# Designing a minibinder against very short patch repair endonuclease

The target was the bacterial very short patch repair endonuclease.

Target sequence: MDTVDQQTRSNIMSRVKSKNTSPELKFRKGLFARGFRYLLHGKLPGKPDLVFPQYKSVIFVNGCFWHGHDCPRFRIPSSNVDYWKAKFERNMANDKRNHEALRSLGWRVLVVWECTLTTKKISASIDQAEEWLVSADIHL

Starting minibinder: GEEEFQRLIKRFQELEKEGLLDYADLLENIIDAMAANGYYGHLTEEQLEAAEQVFALADSKIRQRQ

All structures and binding effects described here were predicted by computation, and none was measured.

## Helix 1 and the target's aromatic residues

Round 1 introduced I9M/K17Q/E46R into the binder, and the modelled interaction stayed about as strong, leaving the starting design as the template. Methionine, flexible and nonpolar, lay against the same target residues as isoleucine had: F65, P77 and W84. Position 17 made no steady contact either way. In helix 3, R46 still rested on target R15 but lacked the glutamate's hydrogen bond to target S18.

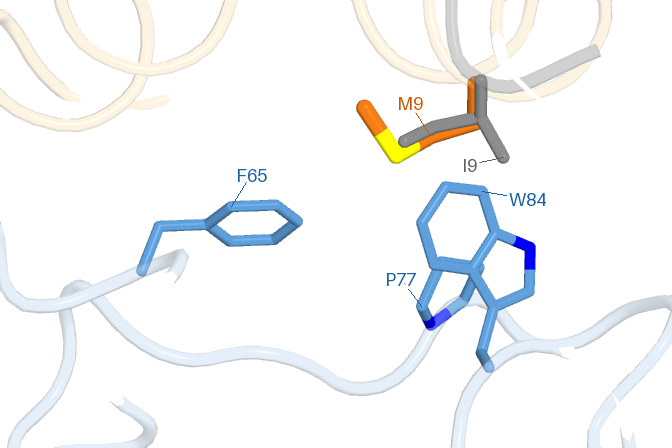
I9M beside target F65, P77 and W84, with the old side chain gray, the new one orange and target residues blue. Here and below, any dashes link polar atoms that lie close in one sampled model; the discussion ignores those that don't recur across predictions.

In round 2, Q13A/D25E outperformed the template in silico and replaced it. A13 kept the contacts with target N80 and Y83 and added W84, while E25 preserved the salt bridge to target R9. Binder Q6 gained hydrogen bonds to target I76 and S78, although a few contacts with target F65, W66 and R75 disappeared. The small alanine may have let helix 1 settle closer, but neither mutation was tested alone.

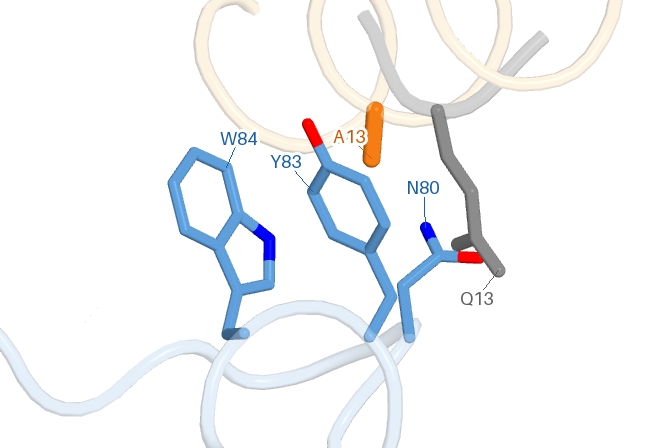
Q13A with target N80, Y83 and W84.

Round 3 tried E16I/E28D/E49K, which underperformed by a wide margin in silico. The variant could not be placed reliably on the target. In the template, binder E16 hydrogen-bonded to target Y83 and formed a salt bridge with K87, neither of which an isoleucine side chain can do. That was a plausible cause, though shortening binder E28, which lay against target W66, may also have mattered. Binder E49 had only grazed target R15.

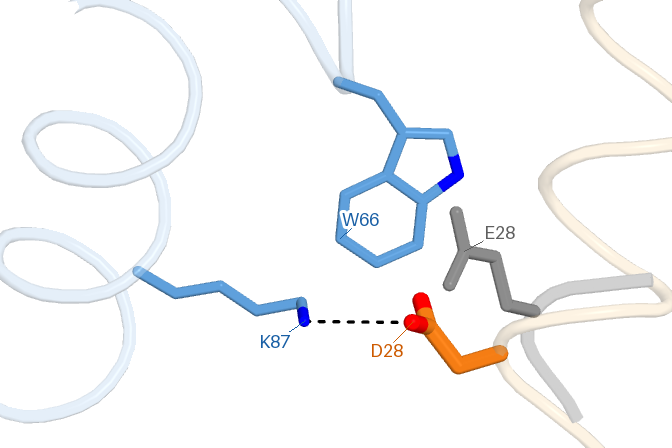
E28D near target W66 and K87.

With I9M/K17Q in round 4, the modelled interaction was essentially unchanged, and the template stayed. M9 again reproduced the isoleucine's contacts. Binder K17 by now hydrogen-bonded to target N80 and leaned on Y83; glutamine kept only the latter contact, at no evident net cost.

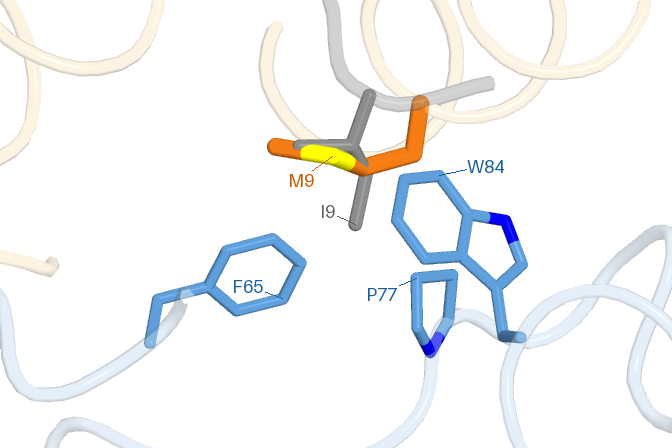
I9M against target F65, P77 and W84.

## Helix 2 and the surface around target F65

Round 5 combined I9M/A35L/E46R, and the modelled interaction got stronger, making this the template. Binder A35 had made no steady contact, whereas the longer leucine reached target F65. M9 and R46 kept their predecessors' partners. Since both had appeared in the neutral first round, added hydrophobic packing by L35 was the likeliest explanation, although no variant isolated it.

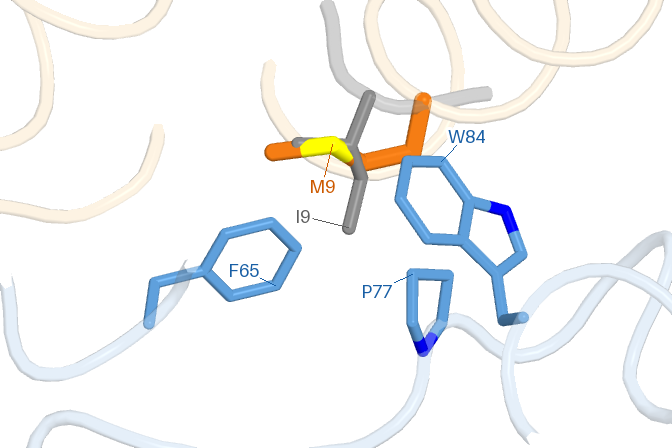
I9M and the neighbouring target F65, P77 and W84.

E28K/A33P/Q53S, in round 6, outperformed the template in silico and was carried forward. K28 lay on target W66 as the glutamate had, S53 retained the packing on target I12 and the hydrogen bond to R15, and P33 made no steady contact. The gains came elsewhere: binder A13, L35 and A36 picked up target W84, W66 and P23, respectively, while the salt bridge from binder E25 to target R9 was lost. Proline may have adjusted the shape of helix 2, but the contacts did not single out a cause.

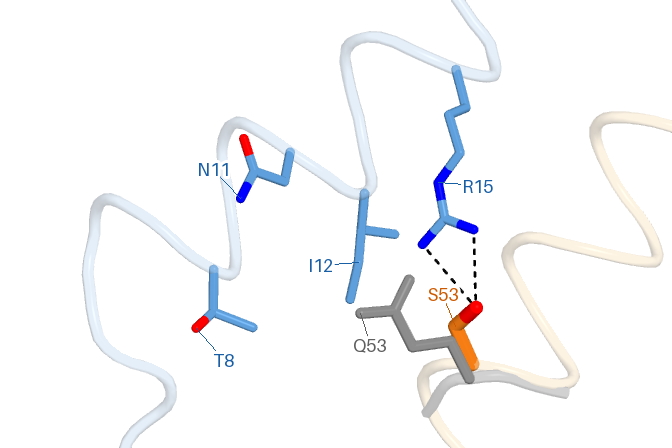
Q53S among target T8, N11, I12 and R15.

Round 7 made E2K/L35I/N37H, and the modelled interaction became much weaker. Reversing the charge at binder position 2 removed its salt bridge with target R75, and the nearby binder F5 came away from target F65 and R75. I35, branched close to the backbone, kept target F65 but exchanged W66 for R73. H37 made no steady contact. Placing a positive charge near an arginine probably contributed, as may the altered packing.

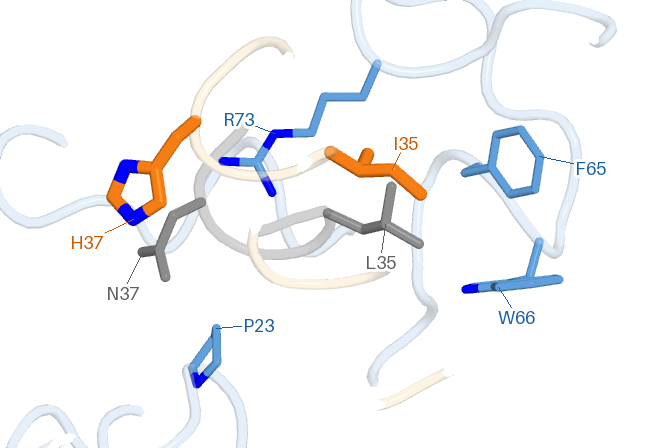
L35I and N37H with target P23, F65, W66 and R73.

## The flanks near target R15 and the N-terminus

In round 8, R46E/E49A performed on a par with the template in silico and was not retained. Binder position 46 only brushed target R15 and V16 with either charge, and A49 gave up a marginal contact with R15. Such peripheral side chains apparently contributed little.

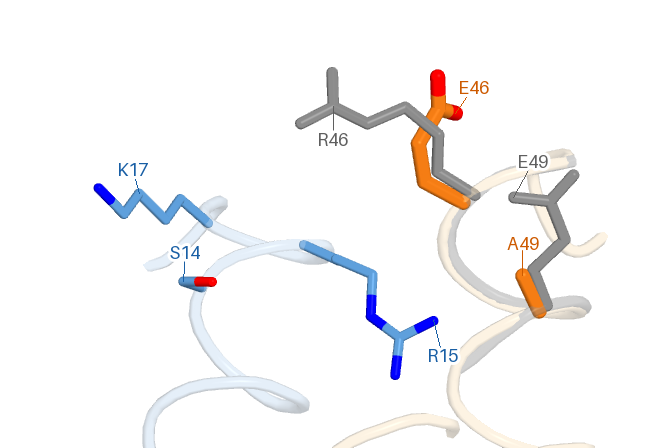
R46E and E49A near target S14, R15 and K17.

The mutations of round 9, K17A/E49D/K61F, weakened the modelled interaction. D49 gained a salt bridge with target R15, and F61 settled against target M1 and D2, but A17 lost both N80 and Y83 on the target. New contacts at exposed edges may have been worth less than those surrendered by helix 1. The earlier, tolerated K17Q had at least preserved the Y83 contact.

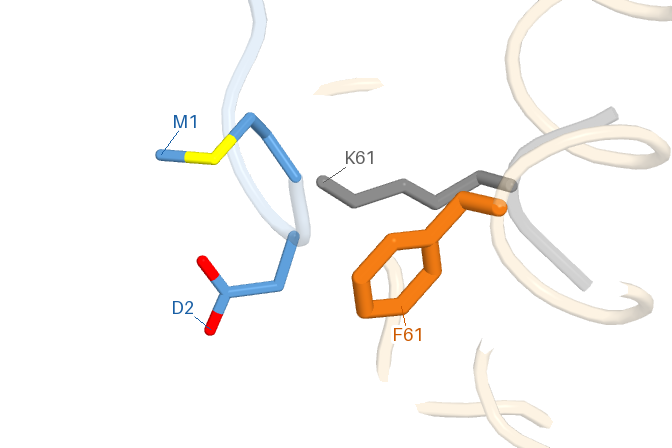
K61F beside target M1 and D2.

Y23Q/I31L made no appreciable difference in silico in round 10, so the template stood. Q23 kept target V4 but let go of D2, and L31 lost the isoleucine's faint contact with target W66. Binder L57 newly touched target T8. An aromatic ring at position 23 thus seemed dispensable.

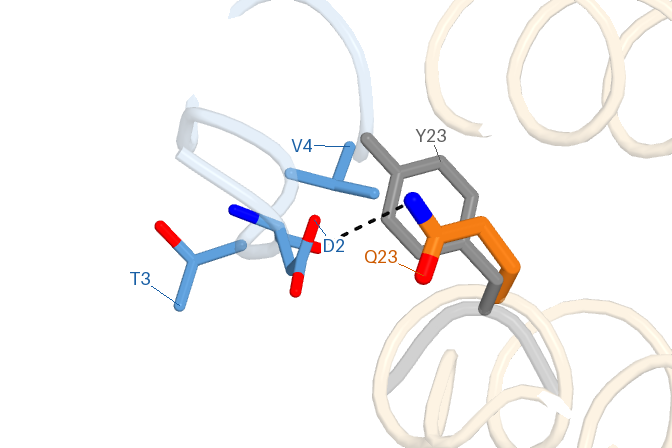
Y23Q with target D2, T3 and V4.

## The region around target R73 and R75

Round 11 tested F5Y/A36V, which underperformed in silico. Y5 kept the phenylalanine's packing on target F65 and R75 and added a hydrogen bond to the R75 backbone. V36, like alanine, touched target P23 and bonded through its backbone to R73. However, binder Y40 lost its hydrogen bond to the R73 backbone, and binder F12 lost target K87. The extra bulk may have nudged these residues out of place.

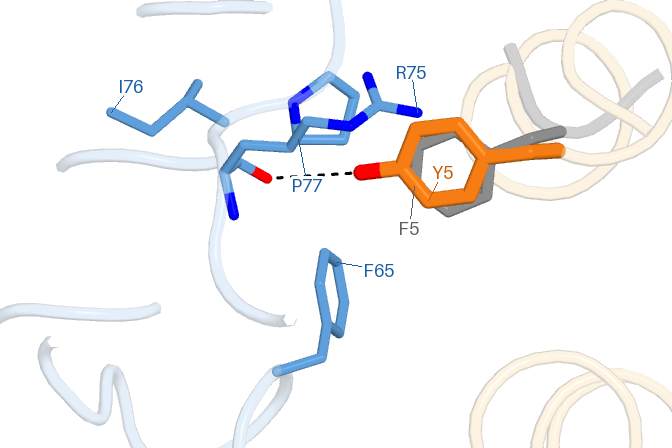
F5Y beside target F65, R75, I76 and P77.

The modelled interaction also got weaker with E16D/A36V/S53G in round 12. D16 maintained the glutamate's links to target Y83 and K87, and V36 kept the alanine's contacts, but G53, having no side chain, lost target I12 and R15. Binder Y40 left target R73 and hydrogen-bonded to R75. Valine, which favors helices less than alanine does, was common to this round and the previous one, though glycine's lost contacts and flexibility offered another explanation.

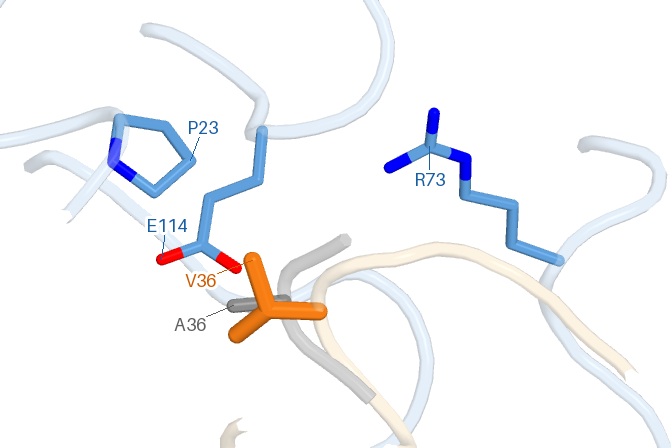
A36V near target P23, R73 and E114.

In round 13, F5M/L20F underperformed the template in silico. M5 made no steady contact where the ring had lain against target F65 and R75, and binder Y40 again lost target R73. In the binder's loop, F20 merely touched target D2 as leucine had. Losing the flat aromatic face, well suited to both a phenyl ring and an arginine, was the more likely cause.

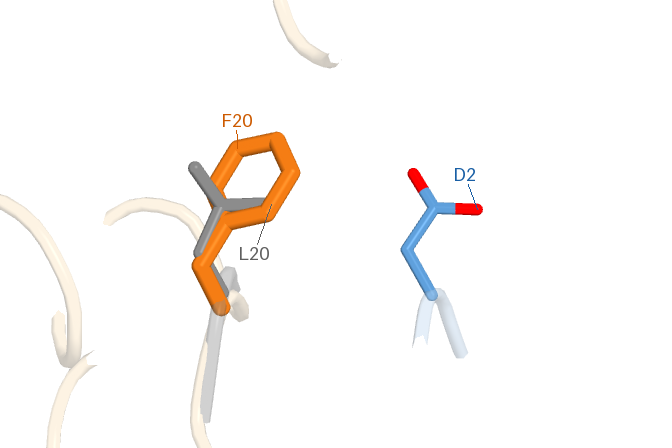
L20F next to target D2.

## Across the face from target F65 to K87

F5V/E16M/R46W, in round 14, left the modelled interaction far weaker. V5 reached neither target F65 nor R75. M16 still lay on target Y83 but had lost the hydrogen bond to it and the salt bridge to K87. W46 remained as peripheral as the arginine. Losing contacts at both ends of helix 1 together probably explained the size of the drop.

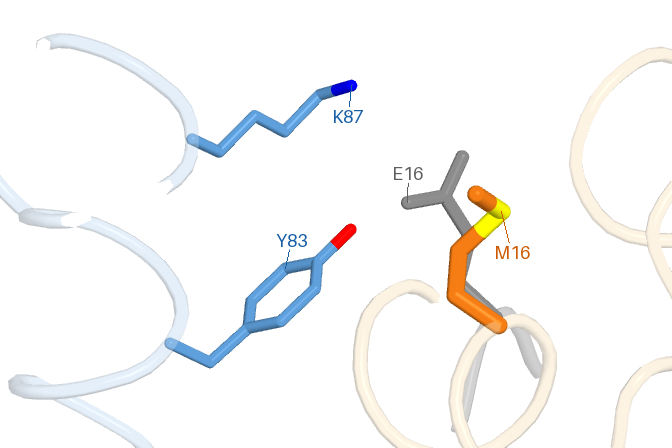
E16M with target Y83 and K87.

Round 15 brought K10Y/L35V/K61E, and the variant underperformed in silico. Y10 gained packing on target S79, and position 61 stayed at the fringe of target D2. The shorter V35 held target F65 but missed W66, and binder Y40 and S53 lost packing on target R73 and I12, respectively. As with the earlier isoleucine, the result suggested that leucine spanned the two aromatic rings better than a β-branched residue.

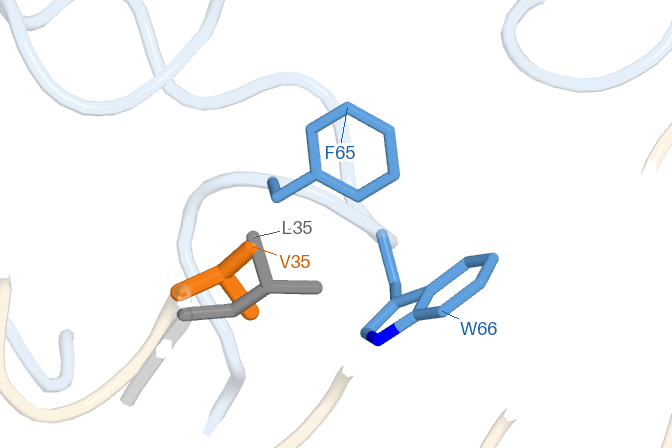
L35V beside target F65 and W66.

With Q6S/M9F in round 16, the modelled interaction got weaker. Binder Q6 had hydrogen-bonded to both the side chain and backbone of target S78, which the short serine scarcely reached. F9 kept target F65, P77 and W84, but binder F5 lost F65, perhaps displaced by the rigid new ring. Either mutation could have been responsible.

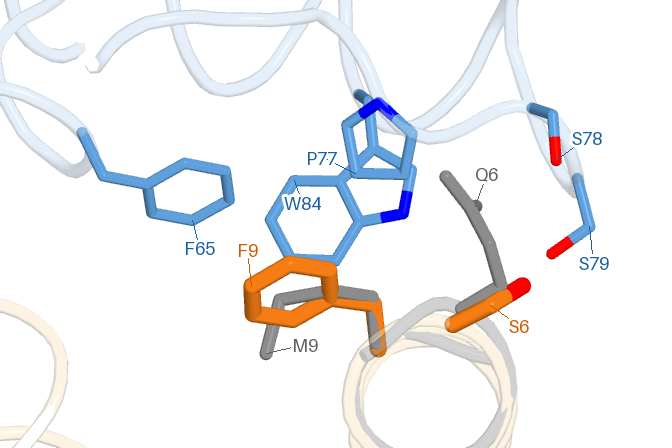
M9F and Q6S with target F65, P77, S78, S79 and W84.

Round 17 introduced F12V/I31V/E49M and heavily underperformed in silico, yielding no dependable binding arrangement. Binder F12 had packed against target W66, W84 and K87, a space valine was presumably too small to fill. Positions 31 and 49 had made only slight contacts and had tolerated other mutations, which pointed toward F12V without proving it.

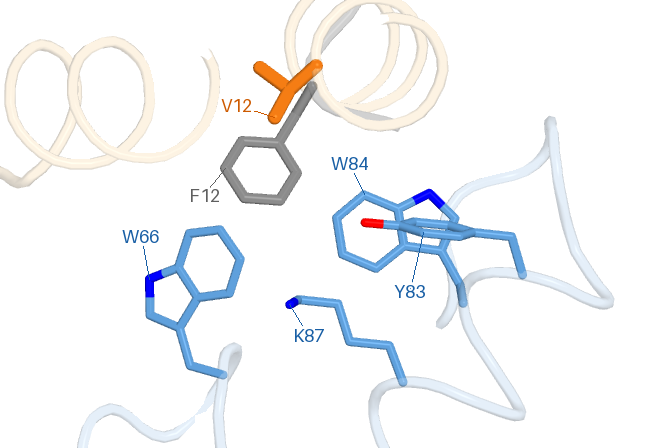
F12V, laid onto the template's pose, with target W66, Y83, W84 and K87.

In round 18, F5W/Q6L/E16V made the modelled interaction much weaker, and the binder's position on the target was uncertain. L6 and V16 lacked the polar groups that had engaged target S78, Y83 and K87. Tryptophan may also have been too large for the site beside target F65 and R75. Their separate effects could not be resolved.

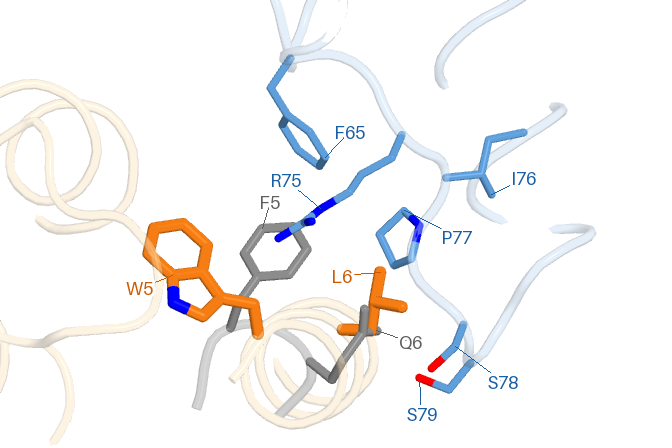
Q6L and F5W, laid onto the template's pose, with target F65, R75, I76, P77, S78 and S79.

## The whole interface

The best design was the template from round 6, carrying I9M/Q13A/D25E/E28K/A33P/A35L/E46R/Q53S. It far outperformed the starting design in silico, and its interface was predicted with confidence.

Final sequence: GEEEFQRLMKRFAELEKEGLLDYAELLKNIIDPMLANGYYGHLTERQLEAAESVFALADSKIRQRQ

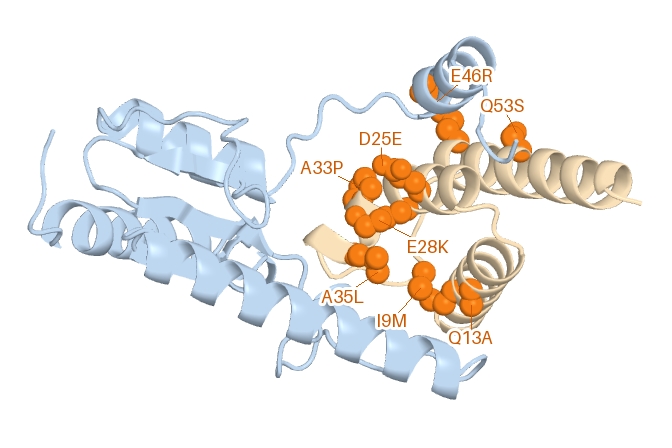
The final complex, with the target pale blue, the binder pale orange and the side chains that differ from the start as orange spheres.

The predictions favored a binder that covered the target's aromatic residues F65, W66 and W84 with well-fitted nonpolar side chains. On the binder, that meant phenylalanine at 5 and 12, methionine or isoleucine at 9, leucine at 35, and small alanines at 13 and 36.

Around this core, they favored polar groups with matching charge and reach: binder E2 for target R75, Q6 for target S78, E16 for target Y83 and K87, and lysine or glutamine at 17 against target Y83. Binder S53 served target I12 and R15. Never mutated, binder D22, L26, D32 and Y40 also contacted the target, at R9, M13, W66 and R73, respectively.

Binder positions 23, 31, 46 and 49 appeared more forgiving. Because mutations always came in groups, these preferences remained inferences, but the predictions argued against a positive charge at 2, replacing either core phenylalanine, nonpolar residues at 16, β-branched residues at 35 or 36, and trading contacts on helix 1 for new ones at the rim.